The target is an HTH merR-type domain-containing protein from Microbulbifer, possibly just one domain of it: MTIRIGAVASETGVPASTIRYYEQLGLLPGVTRTAGGSRRYSEQAVLRLQMIRALQALGFSLEQMQVFFQDEGGDLEHEQVLTAIDGQLESLHELIKSLQTKHRALKGIWALLEKTWEAGRCMADDELQALVGSVLPTIHDKS

The starting design is an 81-residue minibinder: MTIEERVKFIVENISDPKKVSEALEAIPDEELVEVMKLVAQSLTDEQKKQVYQLAKENPNSDFEVIATAIDDELKEEALLQ

Structure prediction before any mutation:
């Protein structure tokens, strides 16, 4: 069974322009045309579209996906896929560490402010300096 | 309409969702990848930031495909250098 691009966009939440772009990049199988020139998309194309969106959300590029979705004939393609996944796992690991650091810093700020305000006092200059140092690493030294 | 004219129109109107959407719909299939590549190459850094922000605010909009093209162009430039 095949469906039109408008139905694909509605079903998947992907804009028609993006679906066309993926198609022209060669990422979608089973795309056909009616006699009137209208695009028709197979169930395989819809599944592939959902897979592309999932991989994008995990940080893979469309160029990497062109490699992943090529003919399944070579062992080299499998190694390239595994290497790309390993790289993304490492990137996610670093992101998790960064988020955990920010979460701990924010919890510390919350606790310090709560304690200071319950005592009815303003934060001392040295407390403020320590707070700034714990929240604003040198990555962005201008804000 | 030429590819150059399509690229110029999109870049000049990058902040207007309706004009961008209409321009993208008008692109013939065979020109789409080339037009998107040239748009990504022609946008300033400020315009690219604007596209990313608009795509984030409107996740199912035509700004998404432009953001995707920008990402692809940055990776291609890295390979050539």
């Amino acid at each position: 069974m095949t469906i039109r691009i408008g139905a694909v966009a509605s079903e998947t939440g992907v804009p028609a322009s993006t679906i066309r772009y993926y198609e022209q990049l060669g990422l979608l199988p089973g795309v056909t045309r009616t006699a009137g020139g209208s695009r028709r998309y197979s169930e395989q194309a819809v599944l592939r579209l959902q897979m592309i969106r999932a991989l994008q959300a995990l940080g893979f590029s469309l160029e990497q996906m062109q490699v992943f979705f090529q003919d399944e004939g070579g062992d080299l393609e499998h190694e390239q896929v595994l290497t790309a996944i390993d790289g993304q796992l490492e990137s996610l690991h670093e992101l998790i560490k960064s988020l955990q650091t920010k979460h701990r810093a924010l919890k510390g700020i919350w606790a310090l402010l709560e304690k200071t305000w319950e005592a009815g006092r303003c934060m001392a200059d040295d407390e403020l300096q320590a707070l700034v140092g714990s929240v604003l690493p040198t990555i962005h030294d201008k804000s | 309409m030429t590819i150059e004219e399509r690229v110029k129109f999109i870049v000049e109107n990058i902040s207007d969702p309706k004009k961008v959407s209409e321009a993208l719909e008008a692109i013939p299939d065979e020109e789409l990848v080339e037009v998107m590549k040239l748009v990504a190459q022609s946008l300033t850094d400020e315009q690219k930031k604007q596209v990313y922000q608009l795509a984030k605010e409107n996740p199912n909009s035509d700004f998404e495909v432009i953001a995707t093209a920008i990402d692809d162009e940055l990776k291609e430039e890295a390979l050539l250098q």

The site is mostly helical. Binder L32, V33, M36, V65 and T68 gather around target Y21. To one side, binder D29 forms salt bridges with target R20, R33 and R39, and elsewhere binder E64 pairs with target R53. Every structure and effect on binding described here is computed, not measured.

With S61Y and E64Y in place, the binder is predicted to underperform the starting design. Binder position 61, in a loop, only grazes target P15 either way. Y64, in helix 5, trades the salt bridge to target R53 for a hydrogen bond and packs against target P15, T18 and R53. Binder N60 also leaves target G13, and the cost cannot be assigned to either tyrosine alone.

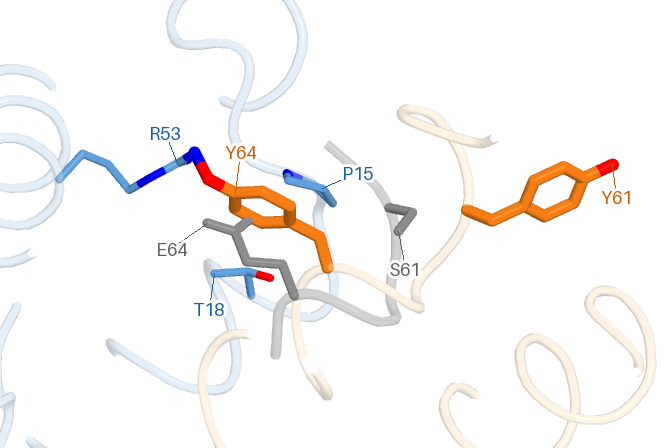
S61Y and E64Y near target P15, T18 and R53, with old side chains in gray, new ones in orange and target residues in blue. These views use one predicted model apiece and draw its polar contacts as dashes; the text follows the consensus of the predictions, so the two can differ.

When E25Q and V33A are introduced, predicted binding holds steady. Binder position 25 stays at the fringe of target R20, while A33 gives up most of valine's packing on target Y21, Q24 and L25. New contacts may compensate, including binder A69 with target Y21 and binder K75 with target Q56 and G59.

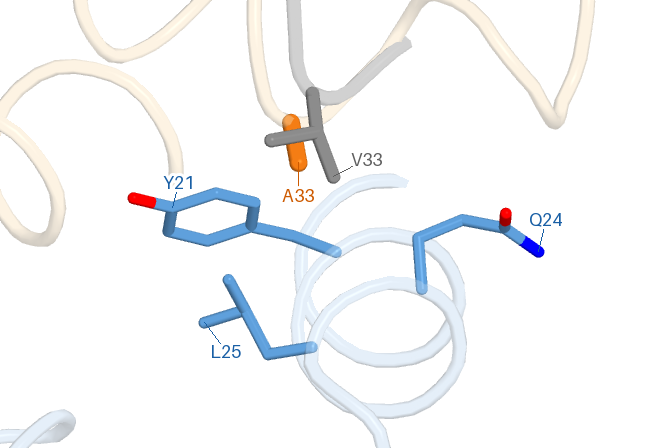
V33A beside target Y21, Q24 and L25.

For E64D, binding is expected to stay level. The shorter acid loses the salt bridge to target R53 and only brushes target Q56, which suggests that the bridge contributes little in this design.

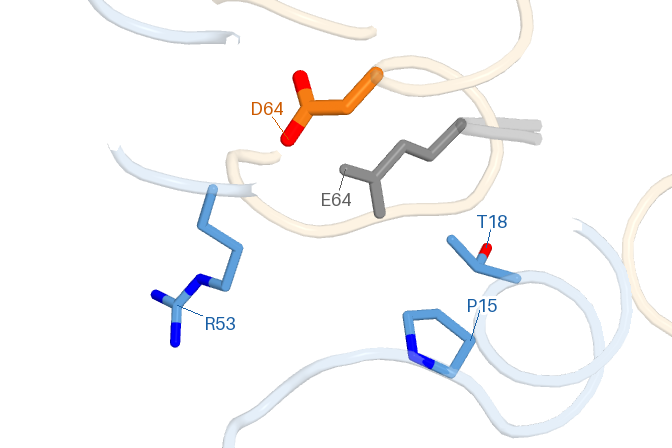
E64D with target P15, T18 and R53.

K75S also registers no real change in predicted affinity. The lysine in binder helix 5 rests on target S61, whereas serine makes no lasting contact, so that packing seems dispensable.

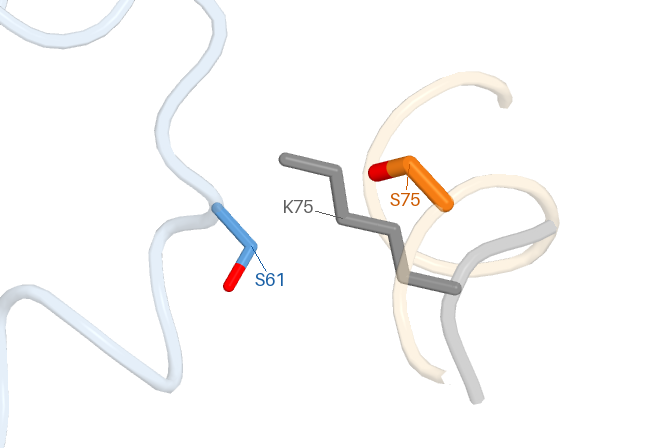
K75S near target S61, with the old binder laid onto the new pose.

As a result of E25D and D29Q, much of the predicted affinity is lost, and the binder can no longer be placed reliably. E25 was peripheral, but D29 in helix 3 engaged three target arginines. Neutral glutamine cannot form those salt bridges, making it the likelier culprit of the two.

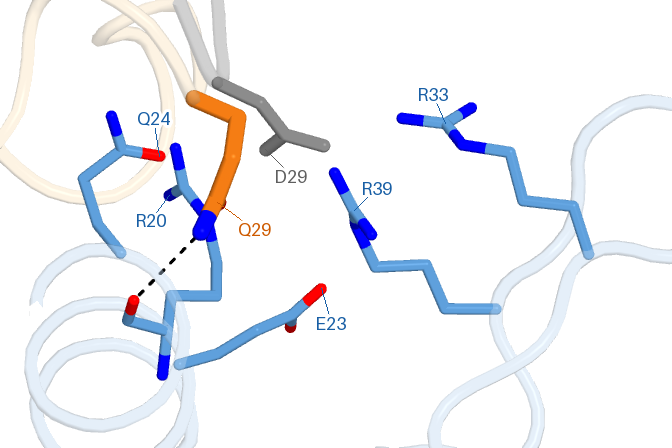
D29Q among target R20, Q24, R33 and R39.

With D29Y alone, the binder is predicted to fall far behind the current lead, still the starting design. Again no trustworthy pose emerges. Both replacements of D29 remove its charge, so the target's arginine cluster probably needs an acid opposite it.

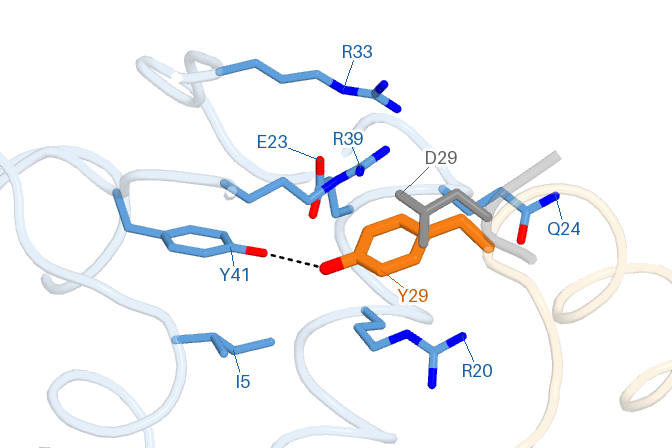
D29Y among target R20, Q24, R33 and R39.

When L24K and P28F are introduced, predicted binding declines steeply and the pose becomes uncertain. Binder L24, in helix 2, had hydrogen-bonded to target R20 through the backbone, while P28 lay at that arginine's edge. Added positive charge or the loss of a loop-stiffening proline could each disturb this region.

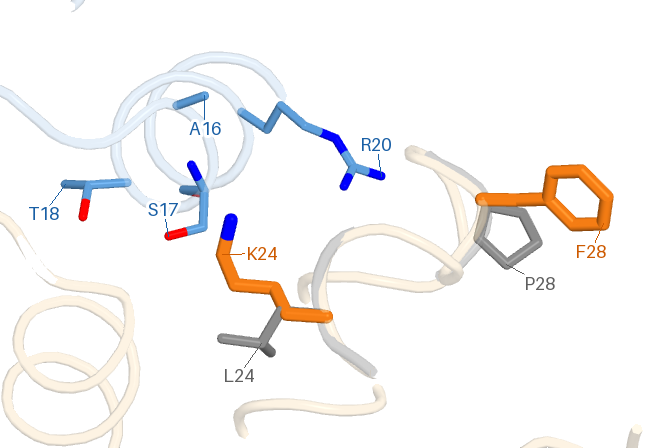
L24K and P28F near target S17 and R20, with the variant laid onto the earlier design's pose.

For V33A on its own, binding is expected to decrease. Valine packs against target Y21, Q24 and L25, but alanine only skims Y21 and Q24, and binder D29 gains a backbone hydrogen bond to target Q24. The lost packing probably matters, although the level result alongside E25Q shows it can be offset.

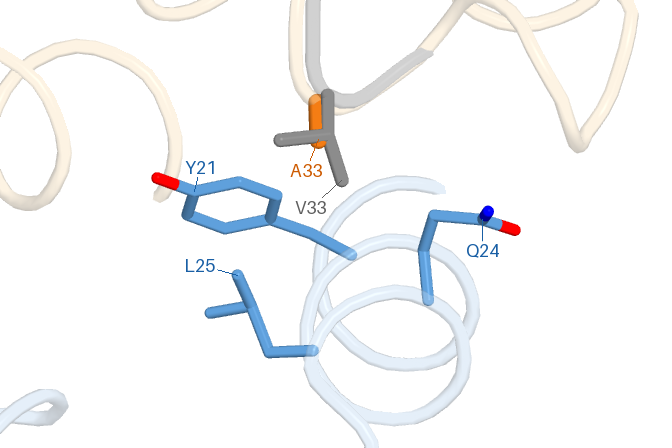
V33A facing target Y21, Q24 and L25.

The mutant with N60G and E64D registers a rise in predicted affinity and becomes the current lead. In the binder loop, G60 gives up asparagine's contact with target G13 and just grazes P15. D64 now packs on target P15, hydrogen-bonds to T18 and forms the salt bridge with R53. Binder A69 and K75 also settle against target Y21 and G59, respectively. Since E64D alone was neutral, the changed loop may be helping the short acid into position.

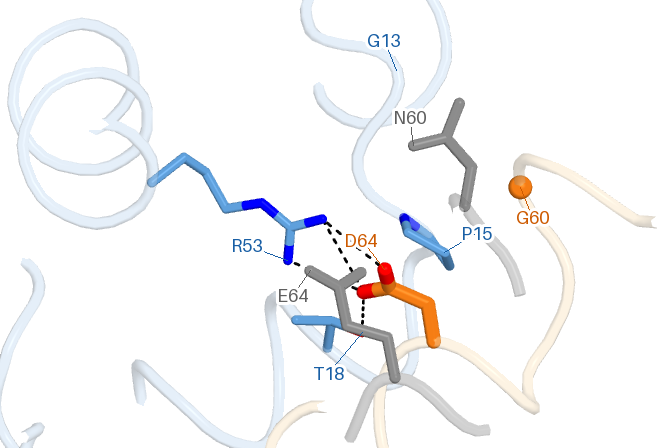
N60G and E64D with target G13, P15, T18 and R53.

With L79Y, predicted affinity is neither gained nor lost. Leucine near the binder's C-terminus packed on target Q64, and tyrosine finds no stable partner, so this peripheral contact appears to count for little.

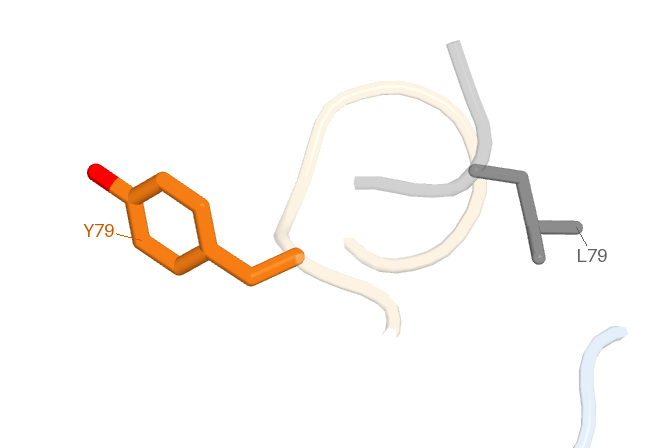
L79Y, with the old binder laid onto the new pose and no target residue close enough to draw.

With V33F and M36H in place, the binder is predicted to underperform the current lead badly. Both helix 3 residues still pack on target Y21, and F33 also reaches Q24 and L25, but the pose shifts. A few contacts form, while others break, including binder L24 with target R20 and binder D64 with target P15. The two rings may fit poorly where valine and flexible methionine sat.

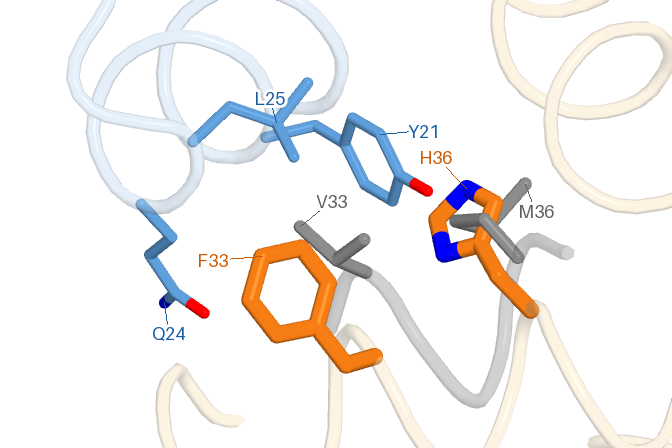
V33F and M36H against target Y21, Q24 and L25.

When G60W and V65H are introduced, predicted binding drops sharply, leaving no dependable pose. Binder G60 had little contact, but V65 nestled against target S17, T18 and Y21, with a backbone hydrogen bond to T18. A larger, polar histidine may not suit that spot, though the bulky tryptophan could share the blame.

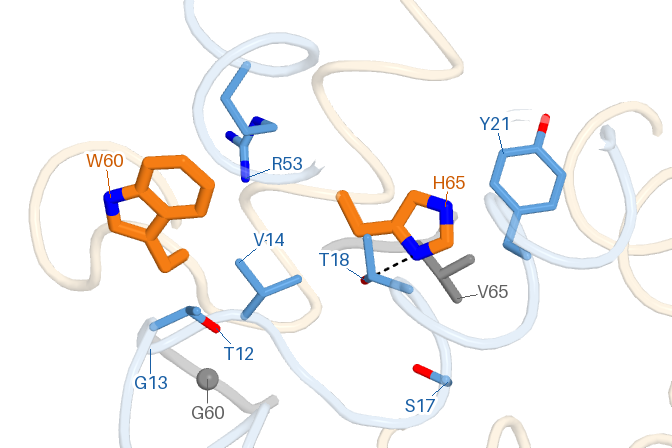
G60W and V65H near target G13, S17, T18 and Y21.

For G60K, binding is expected to increase, and this mutant takes over as the current lead. Lysine only brushes target G13 and P15, where glycine brushed P15. Such faint contacts do not explain the gain.

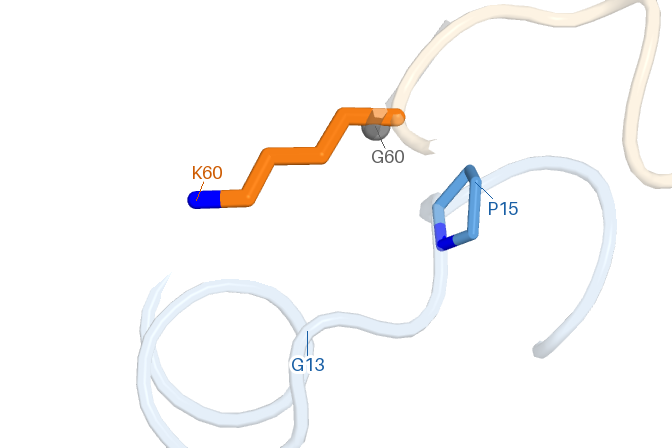
G60K beside target G13 and P15.

D64E with L79I registers a fall in predicted affinity. Binder E64 keeps aspartate's contacts with target P15, T18 and R53, and position 79 has no steady partner before or after. The contacts offer no explanation, though a longer, more flexible acid might cost more to hold in place.

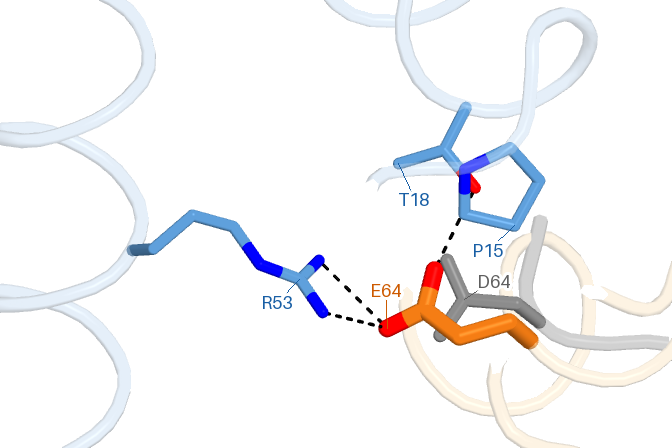
D64E with target P15, T18 and R53.

As a result of K75L and E76L, predicted affinity is lost. Binder L75 still packs on target S61 but no longer on G59. L76 removes a like-charge pairing with target E63, yet scarcely touches it. Since K75S was tolerated earlier, losing the lysine may not be the whole cause, and these leucines may simply suit this polar edge poorly.

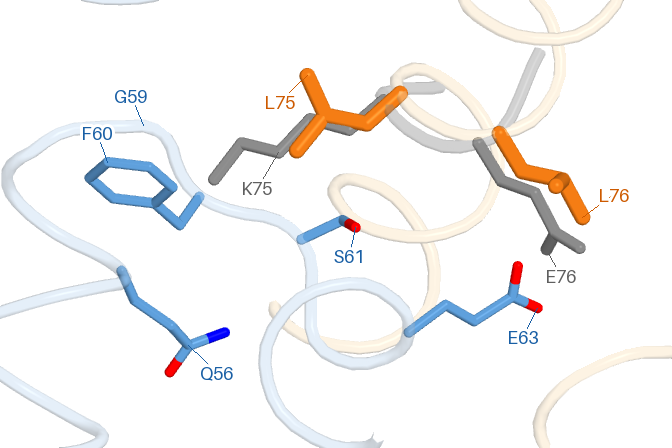
K75L and E76L near target G59, S61 and E63.

With Y52F and T68V in place, the binder is predicted to outperform the current lead, and both substitutions are carried forward. Position 52, in binder helix 4, has no steady target contact in either form. V68 swaps threonine's hydroxyl for a methyl and extends its packing from target Y21 to Y22. A better nonpolar fit to these rings is plausible, but F52 could also help from within the binder.

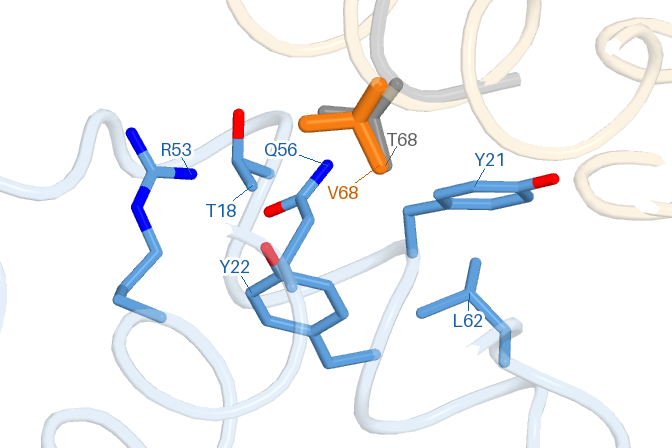
T68V beside target Y21, Y22 and L62.

When D72E and K75A are introduced, predicted binding holds steady. Binder E72 keeps its hold on target L62, adds packing on S61 and hydrogen-bonds to the backbone of E63, at the price of nearing that residue's negative charge. A75 loses lysine's hydrogen bonds to the backbone of target Q56 and F60, and binder V68 slips off target Y22. Gains and losses may cancel.

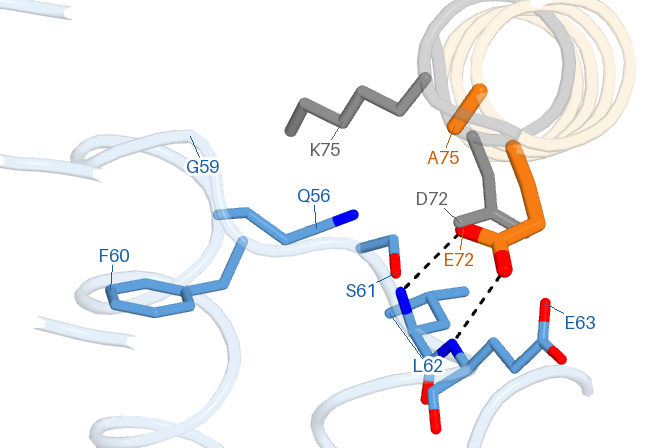
D72E and K75A along target Q56, F60, S61, L62 and E63.

For I27V, binding is expected to stay level with the current lead. This binder loop residue keeps its backbone hydrogen bond to target R20, an interaction that apparently survives a small trim of the side chain.

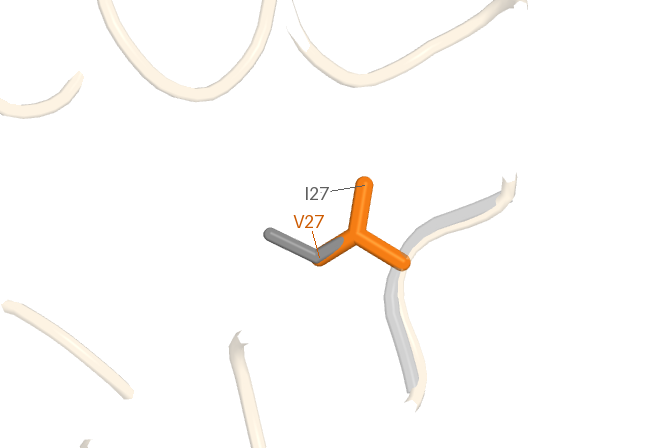
I27V, with no target residue close enough to draw.

The best design overall carries Y52F, N60K (by way of glycine), E64D and T68V. It is predicted to bind far better than the start, with a confidently modelled interface: MTIEERVKFIVENISDPKKVSEALEAIPDEELVEVMKLVAQSLTDEQKKQVFQLAKENPKSDFDVIAVAIDDELKEEALLQ

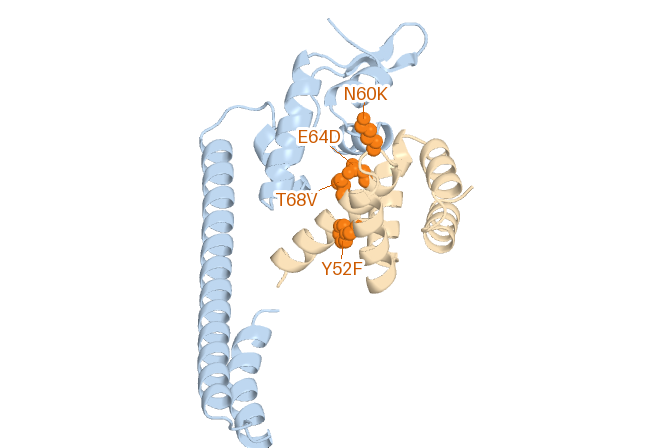
The whole final complex, with the target in pale blue, the binder in pale orange and side chains that differ from the start as orange spheres.

For this target, the predictions favor an acid at binder position 29, facing target R20, R33 and R39, with the neighboring backbone at binder 24 and 27 placed to hydrogen-bond to R20. Around target Y21, they favor nonpolar side chains of modest size: binder L32, V33, M36, V65, V68 and A69. Aspartate at binder 64, reaching target T18 and R53, is favored in combination with a changed loop, where lysine at 60 does best of the residues tried.

Binder positions 75 and 79 look more forgiving, and 27 accepts a conservative swap. The predictions argue against neutralizing D29, shrinking V33 on its own, or changing L24 and P28 together. They also discourage paired leucines at 75 and 76, and crowding the target's Y21 patch with rings at binder 33, 36 or 65, although those rings were only tried in double mutants.